User: The target is a NUDIX hydrolase from Hyphomicrobiales: MVKEKRIVRVAKKGKPIRQVAAVPFRLDGHGNVEVMLITSNTTNRFIVPKGWPMKGMSGRKAAVTEAWEEAGVVGEALKEPLGVYTYWKRLSGHFVRVTVKVYLLSVVDVQPDWNERSQRQRAWLSPADAAALIDEPQLASLVRSMTQARVL

The starting design is a 65-residue minibinder: DSEDEAMARRFEVSPDGKTVSFVINGKSYSIALPPGETPLDAWRSVKHNFSREEIREAIEEVRRR

Predicted starting complex, target first:
């Protein structure tokens, strides 16, 4: 995992700080898209699974790993990213700007017991309801766009 | 106006337009303001670092002024 001091060093050099995220989705019995959100550990807000890139691993594969660890979902990330959003991440002494590449994750299994189960809640929501709970406007817009046609 | 607009109205833009500063619960914060972004954009990009209760209290304080 990326250490805070390395993140600060990269930001001071003017280089982009990057993360990856997975938006878990499924189709209900009527073909409607459902999106999974999870709660954040620290602020109890609804977010999507996300994390830092892993050396030697594609961003898509890293996003799948984060979804498994944080949300207990198993599935396949679509090859094409859904999009990109930015946000400010608070570090110990300042904020850094982070760019997040977002992948759609087609869920095939939801595990009842997972690494962060004791720390997080999960909720399946319509794209519109999920978007209404997301604070970051660019991410909310991406999630709101998740129609059946967009996800296959 | 929305709660986000109320918070953003109190953000202070630096004279050169390149940073914004704000106070939440007595603590001062500062972030860069990228070209083309407004204080509202900046608030929406940073607000998730604060709990909903912290934001509610800050909005009540802003609206009393």
């Amino acid at each position: 995992m990326v250490k805070e001091k390395r993140i600060v060093r990269v930001a001071k050099k003017g280089k982009p700080i990057r993360q990856v995220a997975a938006v878990p989705f499924r189709l209900d019995g009527h073909g409607n898209v459902e999106v999974m959100l999870i709660t954040s550990n620290t602020t109890n807000r609804f977010i999507v699974p996300k994390g830092w890139p892993m050396k030697g691993m594609s961003g898509r594969k890293a996003a799948v790993t984060e979804a498994w660890e944080e949300a207990g979902v198993v599935g396949e990330a679509l090859k094409e990213p859904l999009g990109v959003y930015t946000y400010w991440k608070r570090l110990s002494g300042h904020f850094v700007r982070v760019t997040v590449k977002v992948y759609l994750l087609s869920v095939v299994d939801v595990q009842p017991d997972w690494n962060e189960r004791s720390q997080r809640q999960r909720a399946w929501l319509s794209p519109a309801d999920a978007a209404a709970l997301i604070d970051e406007p660019q991410l909310a817009s991406l999630v709101r766009s998740m129609t059946q046609a967009r996800v296959l | 106006d929305s709660e986000d607009e109320a918070m953003a109205r109190r953000f202070e833009v630096s004279p050169d337009g390149k940073t914004v500063s704000f106070v939440i619960n007595g603590k001062s914060y500062s972030i860069a303001l990228p070209p083309g972004e407004t204080p509202l954009d900046a608030w929406r990009s940073v607000k998730h670092n604060f709990s909903r209760e912290e934001i509610r209290e800050a909005i009540e304080e802003v609206r009393r002024r």

Where is the site?

Reply: It spans target strand residues R45, W88, R90 and F95, and loop residues T42, T43, L91 to H94 and D135. The starting binder has no reliable placement. All structures and binding changes here are predicted, not measured.

User: Call the best design so far the reference, and make each candidate by swapping its residues. Rate S51R for binding.

Reply: Neutral, by prediction. With either side chain at this loop position, the binder lacks a dependable pose. The start remains the reference.

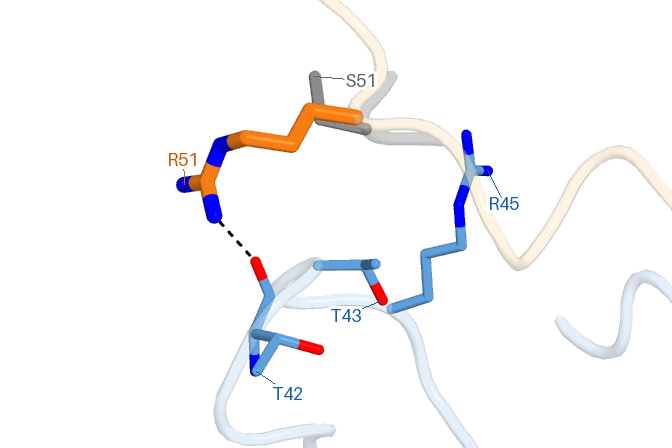
S51R near target T42, T43 and R45, with the old side chain gray, the new one orange and target residues blue. In every panel, a dashed line is a polar contact in that particular model; the text follows the consensus of the predictions, so the two can differ.

User: How does E37L change affinity?

Reply: It is predicted to lower it, so the swap is dropped. A loop acid becomes hydrophobic, but neither version docks convincingly, leaving no contacts to explain why.

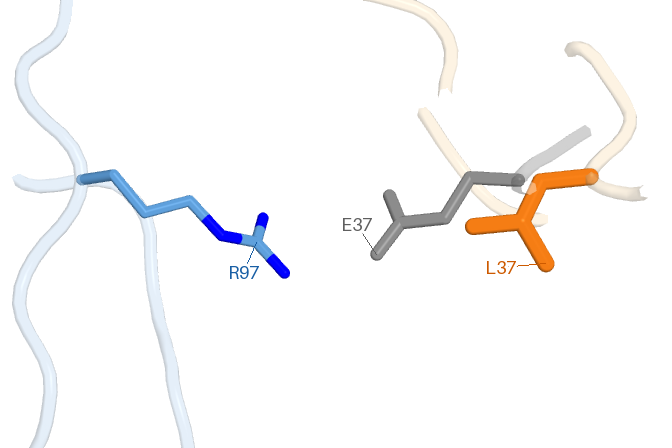
E37L with target R97.

User: How does F50Y fare against the reference?

Reply: Better in the model, and it becomes the reference. A credible pose emerges: this loop tyrosine rests against target R90 and F95, while its backbone hydrogen-bonds to target R45. The added hydroxyl may suit a partly polar edge while preserving the aromatic ring.

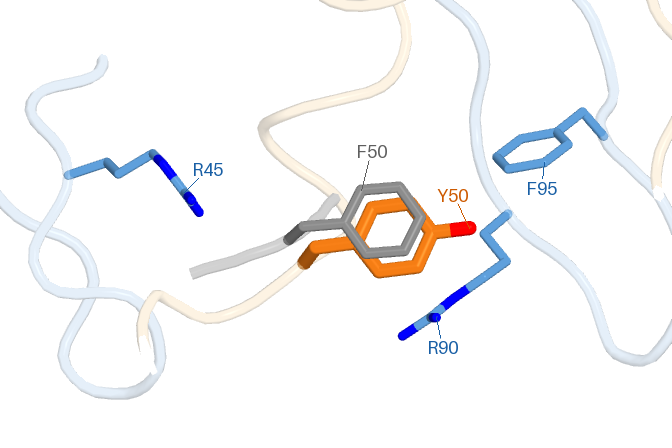
F50Y with target R45, R90 and F95.

User: Is N49A deleterious?

Reply: No, it is predicted to help and is kept. In helix 2, the asparagine hydrogen-bonds to the backbone of target W88 and R90. Alanine gives that up, retaining contact with target F95 and its own backbone bond to R90. Binder A32 and R44 lose contacts, but S45 gains a hydrogen bond to target W88, H48 meets target D135, and S51 meets target T43. The smaller side chain may let the helix settle differently.

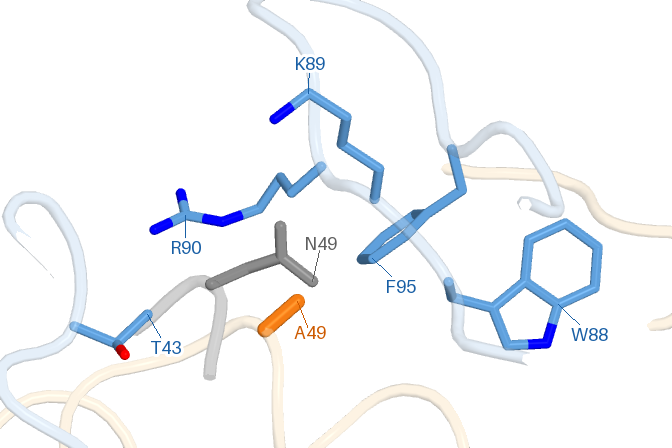
N49A with target T43, W88, K89, R90 and F95.

User: Rate R10N.

Reply: Harmful, the prediction says, so it is set aside. Neither residue at this helix 1 position has lasting contact with the target. Binder Y29 shifts from target H94 to R90, which doesn't clearly explain the loss.

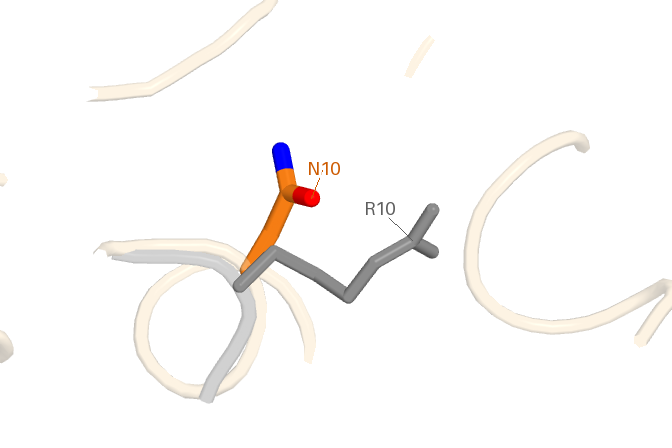
R10N, with the old binder laid onto the new pose and no target residue close enough to draw.

User: What does R52Q do to affinity?

Reply: It is expected to leave it about unchanged, and the reference stands. The helix 3 arginine sits near target R45, another positive charge. Glutamine removes that pairing but only grazes R45, so any relief may be offset by lost contact.

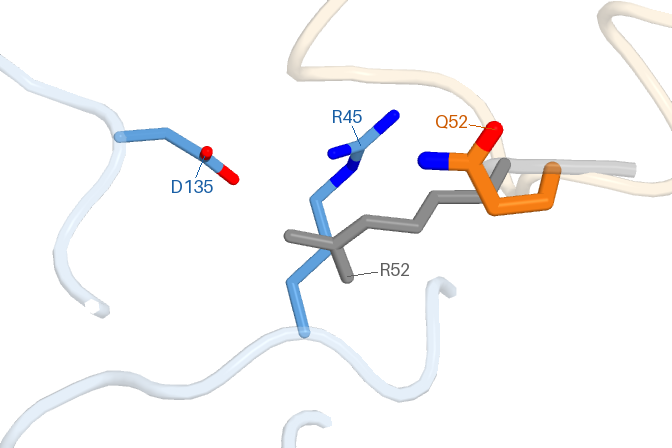
R52Q with target R45 and D135.

User: How does I31V compare?

Reply: It fares better in the prediction and is carried forward. Both side chains reach from strand 2 to target W88 and F95. With valine, binder S30 forms a backbone hydrogen bond with target G93, Y29 moves from target H94 to R90, and R52 leans on target R45. The gain may come from reseating the strand.

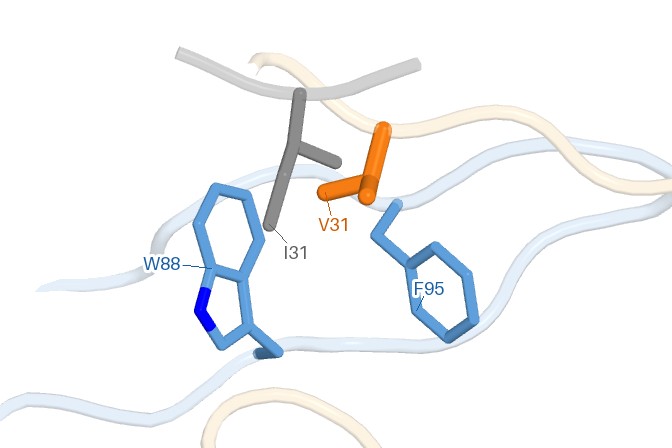
I31V with target W88 and F95.

User: Does S30Y+Y50D hurt binding?

Reply: Yes, severely, as modelled, and it is discarded. The pose becomes uncertain. Binder S30 bonds through its backbone, which tyrosine could also do, whereas aspartate cannot replace the Y50 ring against target R90 and F95. That makes Y50D suspect, but neither swap is isolated.

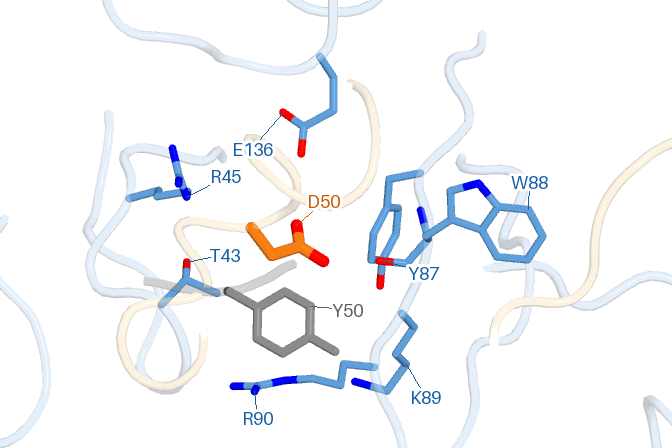
Y50D, laid onto the earlier design's pose, with target T43, R45, Y87 to R90 and E136.

User: Rate V31T.

Reply: Very harmful, by prediction, so valine stays. Threonine keeps target F95 but loses W88, and binder S45 loses its hydrogen bond to that tryptophan. The two side chains are similar in shape, suggesting that a hydroxyl is unwelcome against these rings.

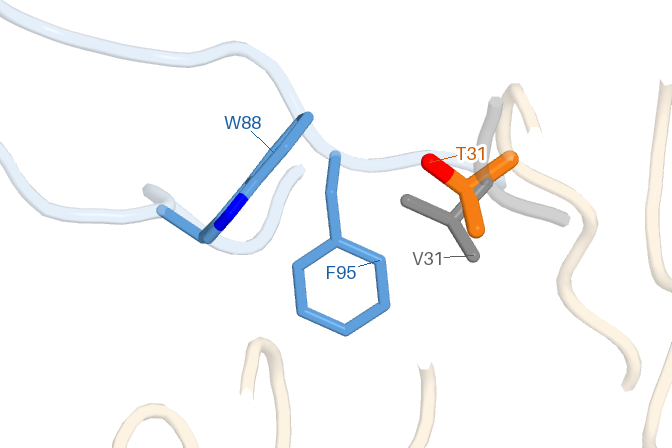
V31T with target W88 and F95.

User: How does V46L affect affinity?

Reply: Computed affinity falls sharply, and the swap is rejected. Valine in helix 2 nestles against target W88 and F95; with leucine, no reliable pose remains. Both are hydrophobic, so extra bulk or different branching is the likely problem.

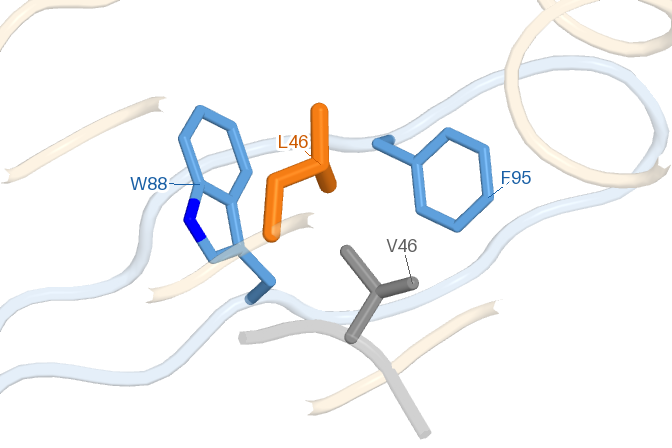
V46L with target W88 and F95.

User: How does R52E fare?

Reply: Far worse in the model, so arginine stays. In this reference, binder R52 lies against target R45 and forms a salt bridge with target D135. Glutamate bridges to R45 instead. That looks attractive, but it may not repay the lost contacts, and it puts an acid near D135.

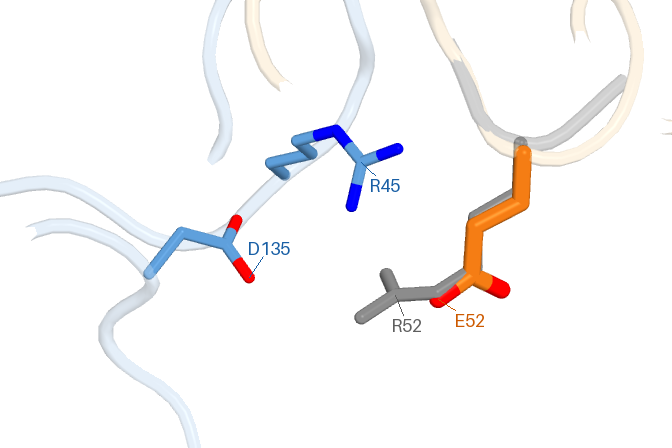
R52E with target R45 and D135.

User: Is Y29H+R52E deleterious?

Reply: Yes, strongly so in the prediction, and it is dropped. In strand 2, histidine keeps the tyrosine's contacts with target R90, G93 and F95, but trades a hydrogen bond to R90 for one to the target's L91 backbone. Binder S30 gains a backbone bond with target F95, while E52 only brushes target T43 and R45. R52E fares badly alone, so histidine's own effect is unclear.

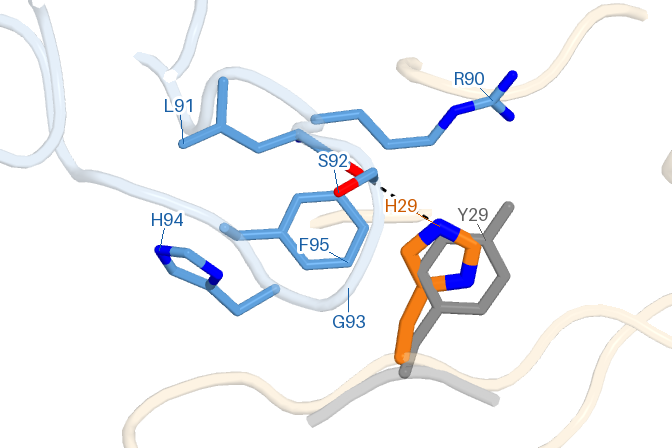
Y29H with target R90 through F95.

User: Rate F22R+E54Q.

Reply: Very harmful, as computed, and not kept. The binder no longer docks dependably. The swaps remove a strand 1 ring touching target F95 and the helix 3 charge that forms a salt bridge with target R90. Either could be responsible.

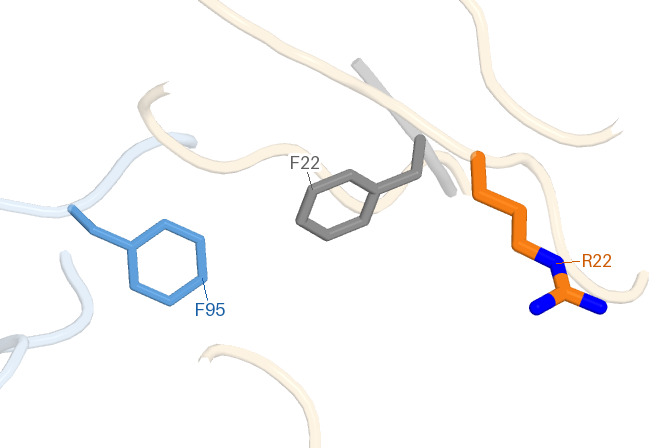
F22R, laid onto the earlier design's pose, with target F95.

User: How does R52Y change affinity?

Reply: It is predicted to lower it greatly, so the reference holds. Tyrosine still touches target R45 but cannot form the salt bridge with D135. Since glutamine is tolerated in an earlier reference, the ring's bulk may matter as well as charge.

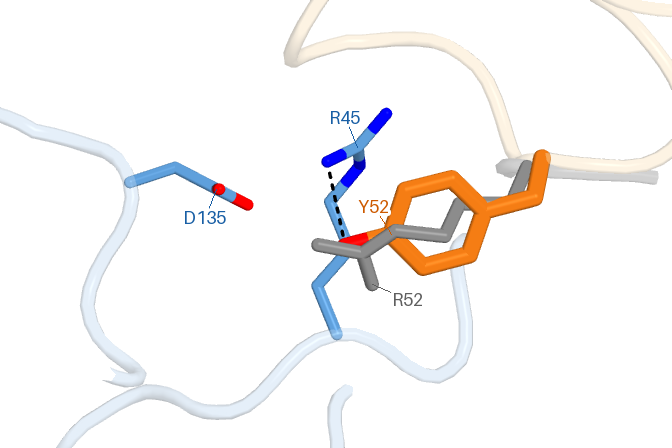
R52Y with target R45 and D135.

User: How does E54N compare with the reference?

Reply: Much worse, by prediction, and glutamate stays. Shorter and uncharged, asparagine cannot make the salt bridge with target R90, and the pose becomes unreliable. This suggests the charge pair helps anchor the binder.

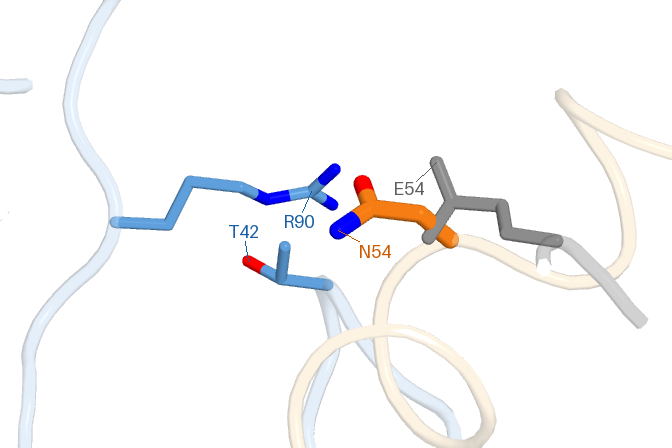
E54N, laid onto the earlier design's pose, with target T42 and R90.

User: Is F22W+Y50Q harmful?

Reply: Yes, the predicted loss is large, and it is rejected. No convincing placement survives. Tryptophan may crowd target F95 where binder F22 fits, and glutamine removes the Y50 ring from target R90 and F95. Their effects cannot be separated.

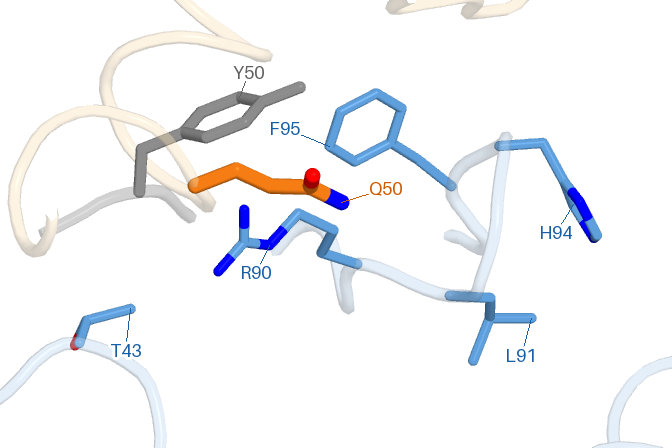
Y50Q, laid onto the earlier design's pose, with target T43, R90, L91, H94 and F95.

User: Rate R10N+V31M.

Reply: Beneficial, by prediction, and it becomes the reference. Binder N10 still makes no lasting target contact, while flexible, nonpolar methionine keeps valine's contacts with target W88 and F95. Binder S30 gains a backbone bond with F95, and P34 reaches W88. Binder A49 loses its backbone bond to target R90, and R52 its salt bridge with target D135. Methionine is the likelier contributor, given R10N's earlier showing, but it is not tested alone.

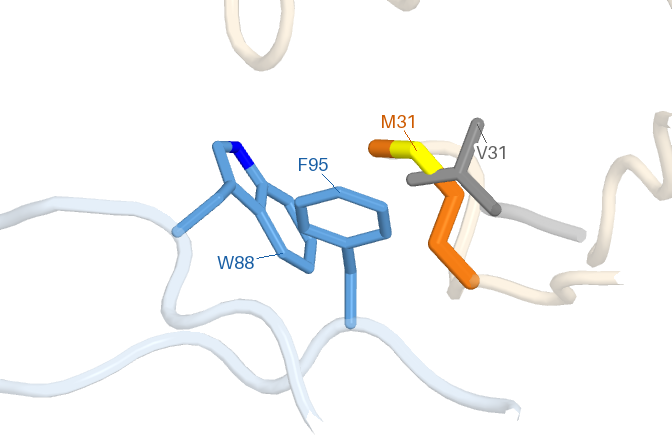
V31M with target W88 and F95.

User: Which design is best overall?

Reply: That last candidate, predicted to bind far better than the start, with a confidently modelled interface. Relative to the start, it carries R10N+I31M+N49A+F50Y: DSEDEAMARNFEVSPDGKTVSFVINGKSYSMALPPGETPLDAWRSVKHAYSREEIREAIEEVRRR

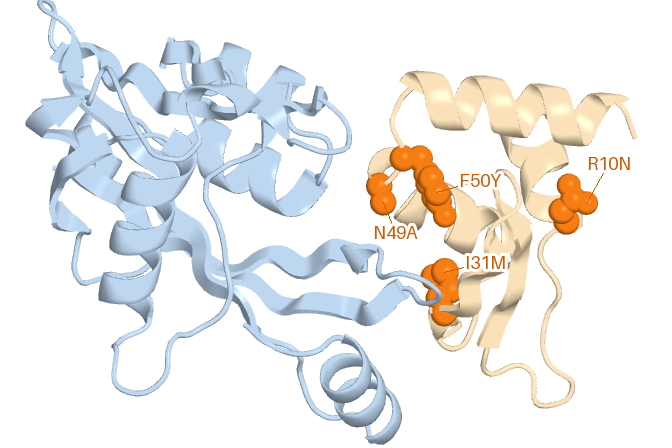
The final complex, with the target pale blue, the binder pale orange and side chains that differ from the start as orange spheres.

User: What does this target want from a binder?

Reply: The predictions favor nonpolar side chains around target W88 and F95: binder F22, methionine or valine at 31, valine at 46 and a small alanine at 49. Binder S45 hydrogen-bonds to W88, and the S30 backbone pairs with target G93 and F95. Around target R90, they favor the rings of binder Y29 and Y50, plus glutamate at 54 for a salt bridge. Binder H48 and R52 cover target R45.

They disfavor threonine at binder position 31, leucine at 46, asparagine at 54, and glutamate or tyrosine at 52, where even a new salt bridge accompanies a predicted loss. Replacing F22 or Y50 also looks risky, though that evidence comes only from paired swaps.